The starting design was a helical minibinder of 74 residues, modelled against a SPOR domain-containing protein from Treponema.

Target sequence: MKKMLSFLFMFALFGVLVKGQRMTPSGQYQYHSDYFKVNASSAKEAEAIAEGKYNAKFRGYFKIISSKATELKY

Starting binder sequence: SKKQQIIQIAVAEARDLIEDLNKDNNQSKEEKKQIVRETFKSIVKSFLDDDGLELDEEFQQQLEQALDELLKLL

Modelled complex:
């Protein structure tokens, strides 16, 4: 019982929109965005996980400027 | 339906992205549209991959229609 309740309170599914940018060689900014579904115990944890996935996926090519986690309840 | 819920989620996330893009003056309208197209595809793909949903012709047309409407907001 207690372990199941703790598990339920610890994790939810989040969708995280991650926004990044980079400066091109010509000095212009290139905006970029991607989306990740992650299990986490809070929106802030979900954002941290998704930002890590974003950096890994794009190998640091874009500097993250923001992210926003929304709990998915479908 | 689950497909309708996915469309609603993807549209909501894309609208949030569009709101940020409309505050930005460093990118052309066409660059903003491309960012939205790519991000919308990524959102939908995350659900197709995780939920095992088929991308049938009707669903694809609904997604294209939703994307067309989103692009008008830029």
């Amino acid at each position: 019982m207690k372990k199941m309740l703790s598990f339920l309170f610890m994790f939810a599914l989040f969708g995280v929109l991650v926004k990044g940018q980079r400066m091109t060689p010509s000095g212009q900014y290139q905006y970029h965005s991607d989306y990740f579904k992650v299990n986490a115990s809070s929106a802030k944890e979900a954002e941290a996980i998704a930002e890590g996935k974003y950096n890994a996926k794009f190998r640091g090519y874009f500097k993250i400027i923001s992210s926003k986690a929304t709990e998915l309840k479908y | 339906s689950k497909k309708q819920q996915i469309i609603q989620i993807a549209v909501a996330e894309a609208r949030d992205l569009i709101e940020d893009l409309n505050k930005d003056n460093n990118q052309s309208k066409e660059e903003k549209k491309q960012i939205v197209r790519e991000t919308f595809k990524s959102i939908v793909k995350s659900f197709l991959d995780d939920d095992g949903l088929e991308l049938d012709e009707e669903f694809q047309q609904q997604l294209e229609q939703a994307l067309d409407e989103l692009l008008k907001l830029l």

The binder's first two helices lay against the target's strands. Binder L21, Q27 and I35 gathered around target Y31, while binder D16 and D20 paired with target K19. In the middle, binder E13, L17, T39, S42 and I43 covered target S33 to Y35. Beyond them, binder K2, I9, S46, F47, D50 and D51 met the patch formed by target K37, L72 and Y74.

All structures and binding outcomes described here were computed, and none was measured. Each step made one or two replacements in the best design so far, called the template.

## Step 1: L17->K

For L17->K, predicted binding to the target was far lower. The leucine, in the binder's first helix, had rested against target S33, and the lysine variant could not be placed reliably. A charged group was probably costly to bury here.

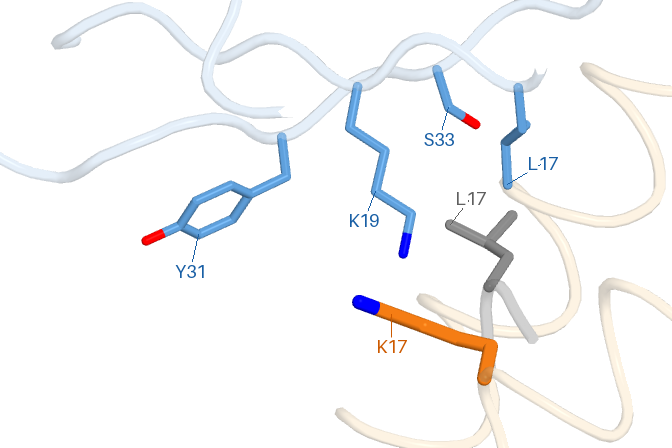
Binder L17->K beside target L17, K19, Y31 and S33, with the old side chain gray, the new one orange and target residues blue. Each close-up shows one of several predicted models, with close polar atoms joined by dashes; the text follows the consensus of the predictions, so the two can differ.

## Step 2: S46->K

The S46->K variant, also built from the starting design, was predicted to be much the weaker binder. The serine, in the second helix, had touched target K37. Lysine left no dependable binding arrangement, plausibly because it brought one positive charge against another.

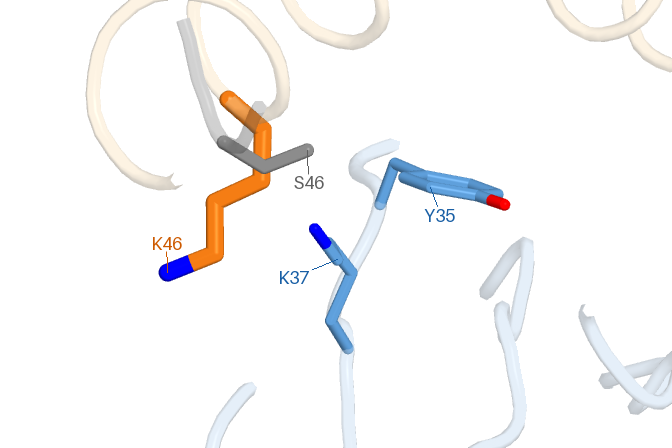
Binder S46->K beside target Y35 and K37.

## Step 3: D20->F

D20->F produced tighter predicted binding, and the variant became the template. The first-helix aspartate had formed a salt bridge with target K19. Phenylalanine kept contact with that lysine and also reached target Y31 and I65, although binder D16 lost its bridge to target K68. Covering this largely nonpolar patch appeared to be worth more than the exposed ion pairs.

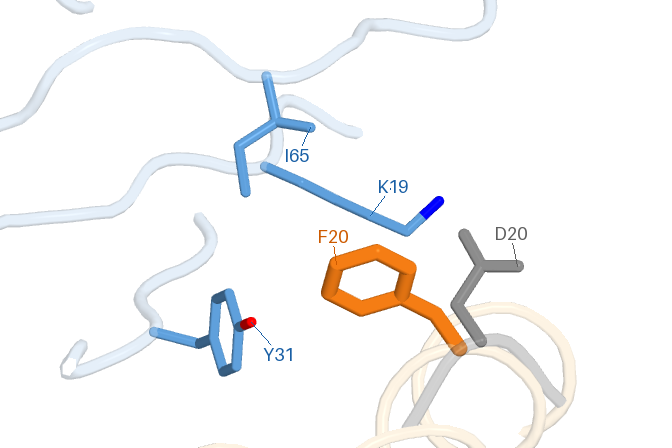
Binder D20->F beside target K19, Y31 and I65.

## Step 4: E13->R

With E13->R, modelled binding deteriorated sharply. The glutamate, in the first helix, had lain against target Y35, and the variant yielded no trustworthy complex. Arginine's greater length or its opposite charge may have been unsuitable on this lysine-bearing face.

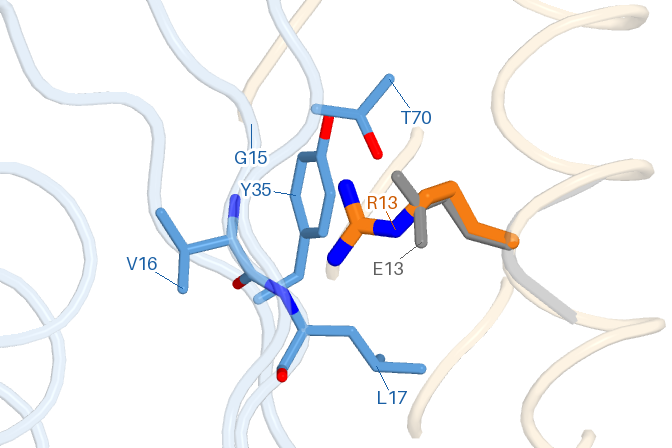
Binder E13->R, laid onto the earlier design's pose, near target G15, V16, L17, Y35 and T70.

## Step 5: D24->M

D24->M improved predicted affinity and was carried forward with F20. Near the end of the first helix, the aspartate had touched and hydrogen-bonded to target Y31. Methionine kept the contact without the bond, and binder Q27 also lost a hydrogen bond to that tyrosine's backbone. The gain suggested that the ring was better served by a flexible, nonpolar neighbour.

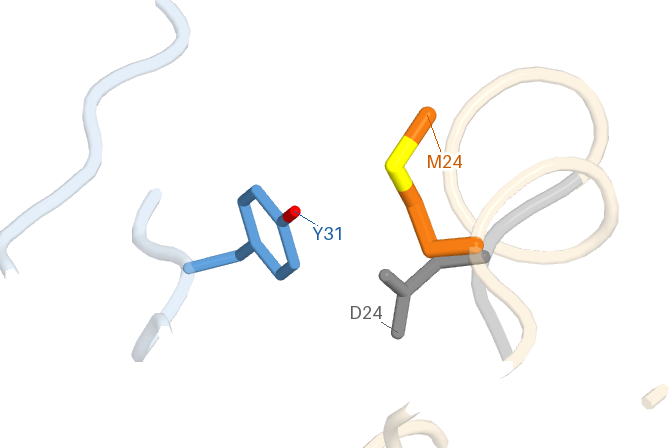
Binder D24->M beside target Y31.

## Step 6: Q27->M

The Q27->M variant was expected to bind less avidly than the template. In the loop after the first helix, either side chain lay against target Y31, while elsewhere binder D16 lost contact with target L17. The local contacts did not explain the decline.

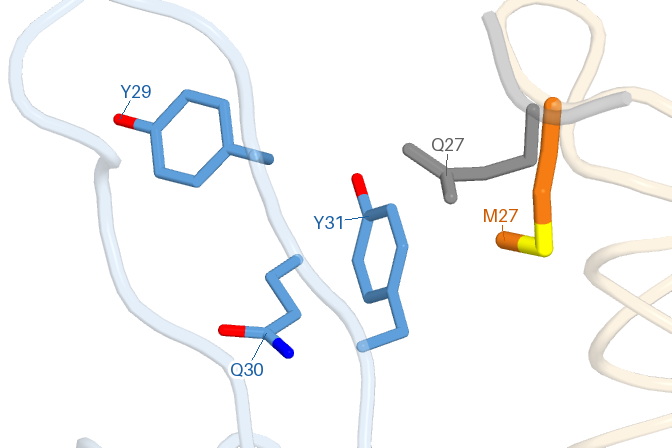
Binder Q27->M beside target Y29, Q30 and Y31.

## Step 7: L21->P

For L21->P, computed binding was far lower. The leucine had only grazed target Y31, yet the variant had no well-defined placement. Proline lacks the backbone hydrogen needed for helical bonding, so distortion of the first helix was a likelier cause than the lost contact.

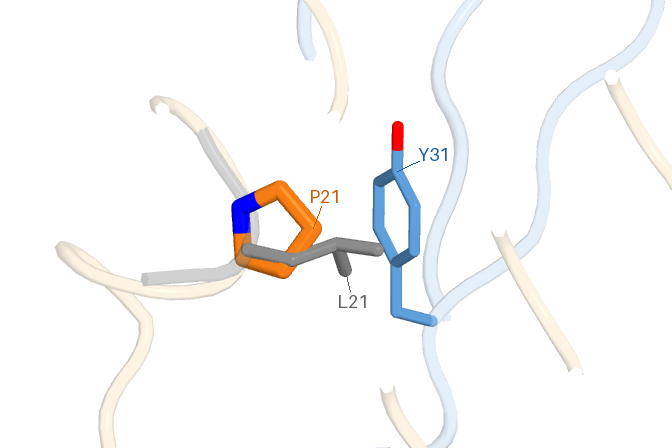
Binder L21->P beside target Y31.

## Step 8: K2->F + N26->Q

The K2->F + N26->Q variant was predicted to be the stronger binder, and both replacements joined the template. At the start of the first helix, phenylalanine lay against target Y74, as lysine had. In the loop, asparagine had merely brushed target Q28, Y29 and Y31, whereas the longer glutamine hydrogen-bonded to the Y29 backbone and leaned on Y31.

Binder S46 also gained a backbone hydrogen bond to target K37, while binder Q5 and F47 lost contact with target Y74 and Y35, respectively. Because the replacements came together, neither could be credited alone.

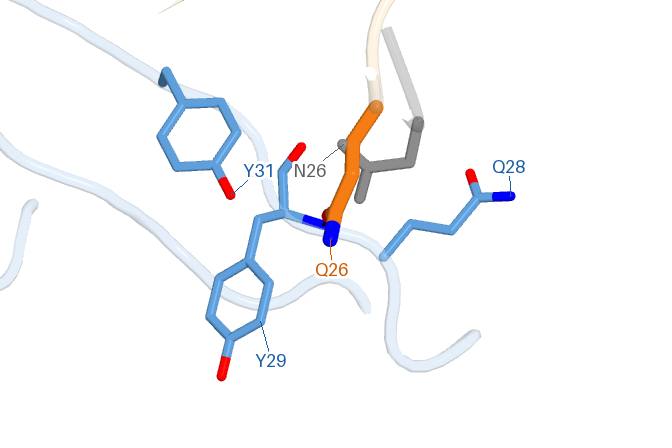
Binder N26->Q beside target Q28, Y29 and Y31.

## Step 9: T39->N + D50->Y

T39->N + D50->Y produced much weaker predicted binding. In the second helix, T39 had hydrogen-bonded to the backbone of target S33, and D50 had formed a salt bridge with target K37. The variant could not be positioned with confidence, and disruption of either interaction might have been responsible.

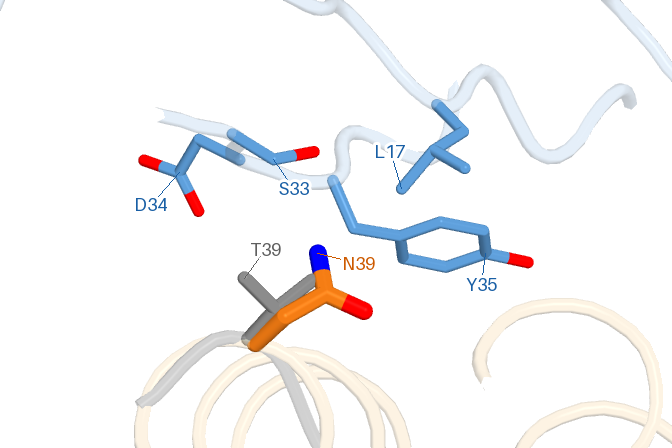
Binder T39->N, laid onto the earlier design's pose, near target L17, S33, D34 and Y35.

## Step 10: F20->K

With F20->K, modelled binding deteriorated greatly. Lysine gave up the ring's contacts with target Y31 and I65 and put a positive charge close to target K19. Nearby contacts rearranged, with binder L17 moving from target S33 to K19. Repulsion and the uncovered nonpolar patch probably both contributed.

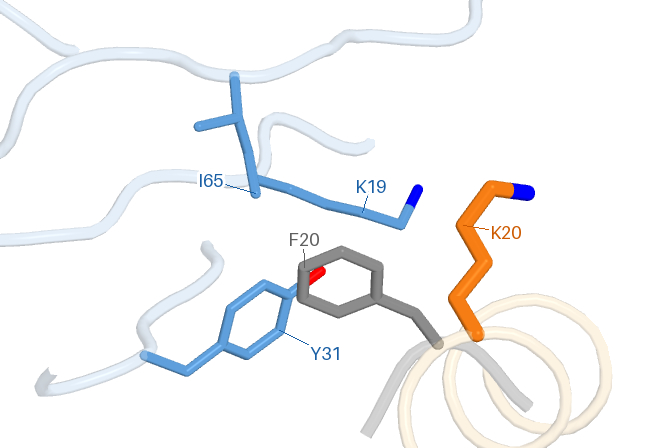
Binder F20->K beside target K19, Y31 and I65.

## Step 11: S46->Q

S46->Q roughly retained the template's predicted affinity and was not adopted. Like serine, glutamine touched and hydrogen-bonded to target K37, and it additionally reached target Y35. Tolerance of this long, neutral side chain suggested that lysine's charge, more than its size, had been the difficulty in step 2.

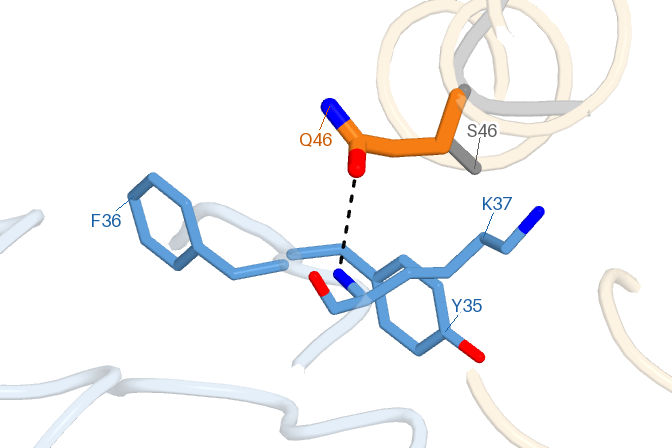
Binder S46->Q beside target Y35, F36 and K37.

## Step 12: Q26->P

The Q26->P variant was expected to bind about as well as the template, which stayed unchanged. Proline lost the hydrogen bond to the target Y29 backbone and only skimmed target Y31. Those contacts therefore seemed dispensable, and the loop accepted a residue that helical position 21 had not.

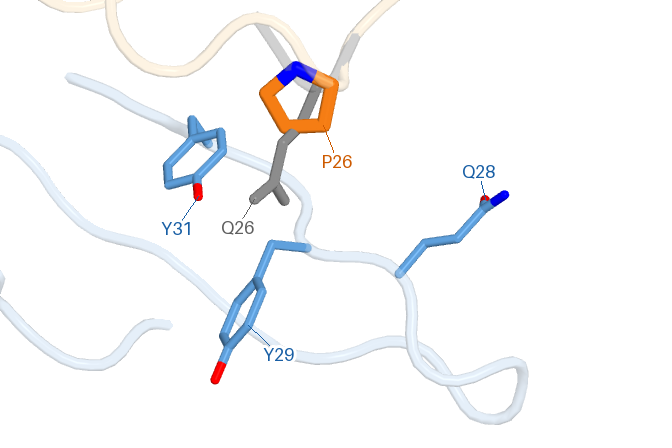
Binder Q26->P beside target Q28, Y29 and Y31.

## Step 13: F20->Y

For F20->Y, predicted binding was lower. Tyrosine stayed against target K19 but no longer engaged Y31 or I65, and binder D16 parted from target L17. The added hydroxyl may have prevented the ring from settling into the nonpolar patch.

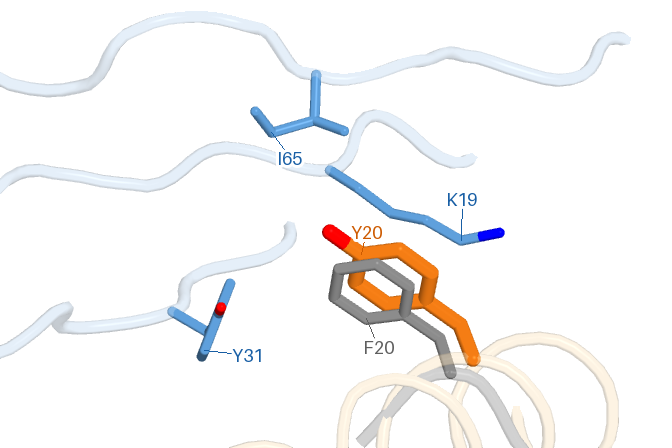
Binder F20->Y beside target K19, Y31 and I65.

## Step 14: I35->W

The I35->W variant was modelled as a far weaker binder than the template. Isoleucine, in the second helix, had contacted target Y31. Tryptophan also reached target K19, H32 and S33, hydrogen-bonding to the last. However, binder D16 lost its hold on target L17 and K19, and binder L17 left target S33. The bulky ring appeared to make its contacts at its neighbours' expense.

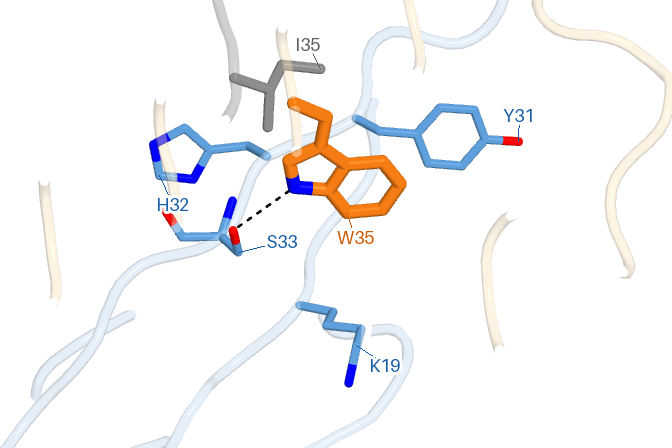
Binder I35->W beside target K19, Y31, H32 and S33.

## Step 15: Q26->D + E31->Q

Q26->D + E31->Q left predicted binding essentially unaltered, and neither replacement was kept. Aspartate preserved the hydrogen bond to the target Y29 backbone but not the contact with target Y31, again suggesting a permissive loop site. Binder position 31, in the second helix, had no persistent target contact with either residue.

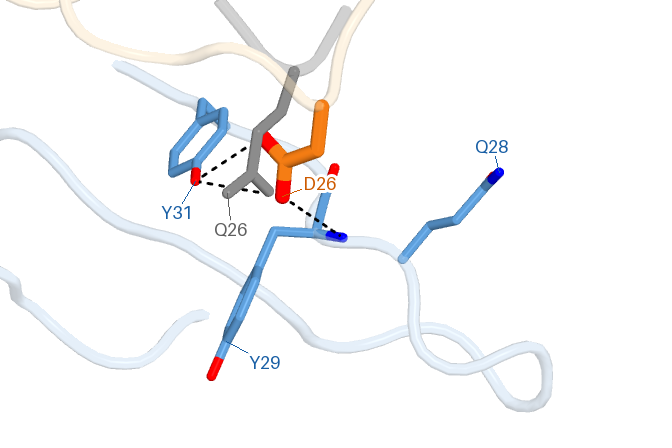
Binder Q26->D beside target Q28, Y29 and Y31.

## Step 16: D51->A

With D51->A, computed binding deteriorated. From the loop after the second helix, aspartate had formed a salt bridge with target K37 and had both touched and hydrogen-bonded to target Y74. Alanine kept none of these interactions, which implied that the carboxylate helped secure this end of the interface.

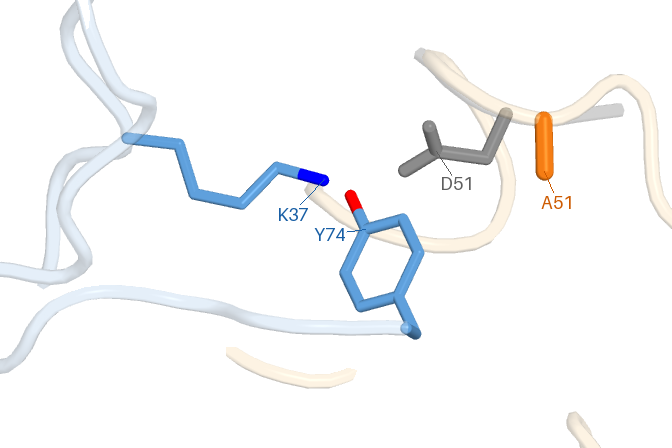
Binder D51->A beside target K37 and Y74.

## Step 17: Q27->V + D51->Y

Q27->V + D51->Y greatly diminished predicted affinity. The pair altered the loop residue beside target Y31 and removed the carboxylate serving target K37 and Y74, and no reliable complex emerged. Each position had already been sensitive to a different replacement, but their shares in this loss could not be separated.

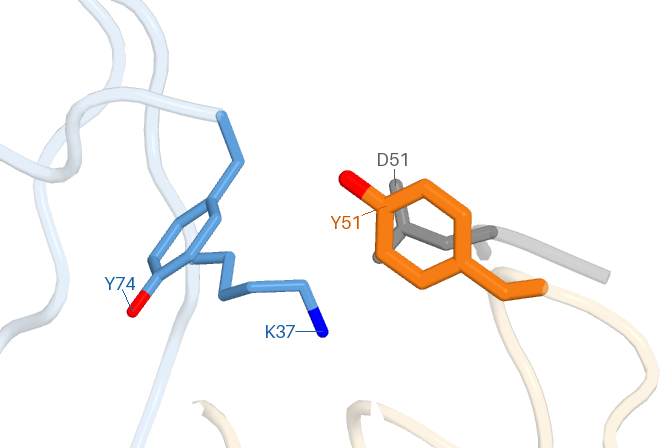
Binder D51->Y beside target K37 and Y74.

## Step 18: F20->V + L21->I

The F20->V + L21->I variant was expected to bind far less avidly than the template. Valine retained only target K19 among the ring's partners, although isoleucine met target Y31 more fully than leucine had. Binder D16 switched its salt bridge from target K19 to K68. Valine's short reach was a plausible cause, but adjacent beta-branched residues may also have strained the helix.

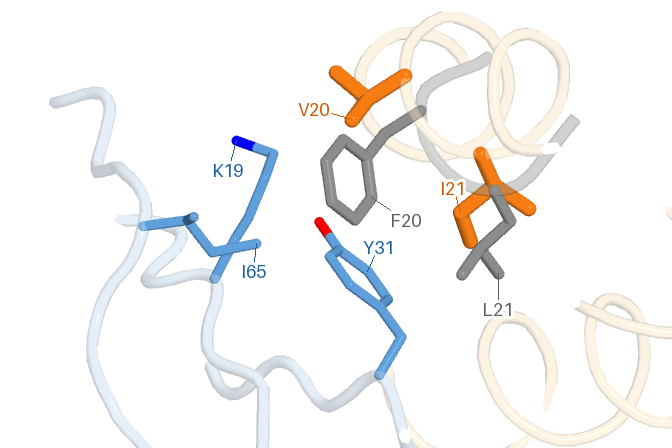
Binder F20->V + L21->I beside target K19, Y31 and I65.

## Step 19: F20->I + D68->E

For F20->I + D68->E, predicted binding was far lower. Isoleucine, like valine, touched target K19 but missed Y31 and I65. Binder position 68, in the third helix, made no lasting target contact before or after. Loss of the ring was thus the likelier explanation, though this step did not isolate it.

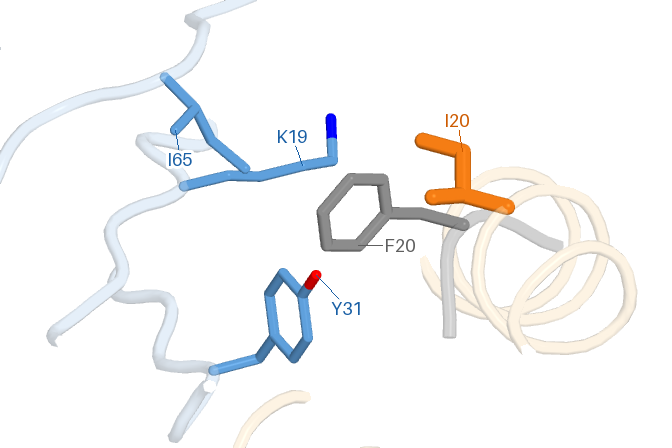
Binder F20->I beside target K19, Y31 and I65.

## The resulting design

The best design was the template from step 8, which carried K2->F + D20->F + D24->M + N26->Q. It was predicted to bind far better than the starting design, with a confidently modelled interface.

Final binder sequence: SFKQQIIQIAVAEARDLIEFLNKMNQQSKEEKKQIVRETFKSIVKSFLDDDGLELDEEFQQQLEQALDELLKLL

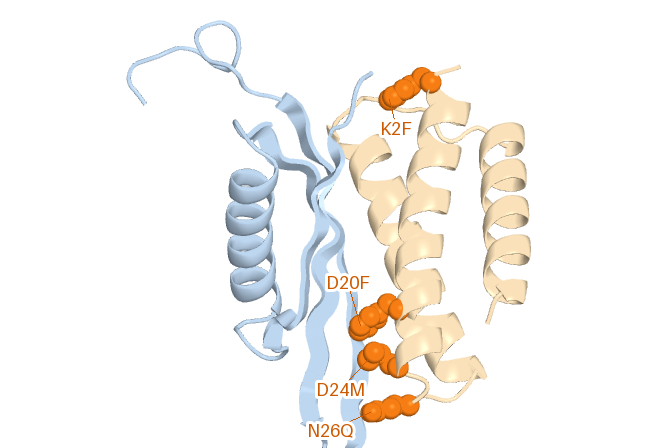
The whole final complex, with the target pale blue, the binder pale orange and side chains that differ from the start as orange spheres.

The predictions favoured a binder that covered the target's K19, Y31 and I65 patch with nonpolar side chains of suitable shape. Phenylalanine at binder position 20 was the only residue tried there that spanned the patch, and even tyrosine fell short. Around it, methionine was preferred to aspartate at 24, leucine to lysine at 17, and isoleucine to the bulkier tryptophan at 35.

Elsewhere the predictions favoured keeping polar residues on the binder: glutamate at 13, glutamine at 27, a neutral serine or glutamine at 46, and aspartate at 51, facing target K37 and Y74. Binder F2, T39 and D50 also belonged to the best interface, although they were tested only in paired replacements, while position 26 accepted varied chemistry. The changes to avoid were positive charge at binder positions 13, 17, 20 or 46, proline within the first helix, and added bulk that displaced neighbouring contacts.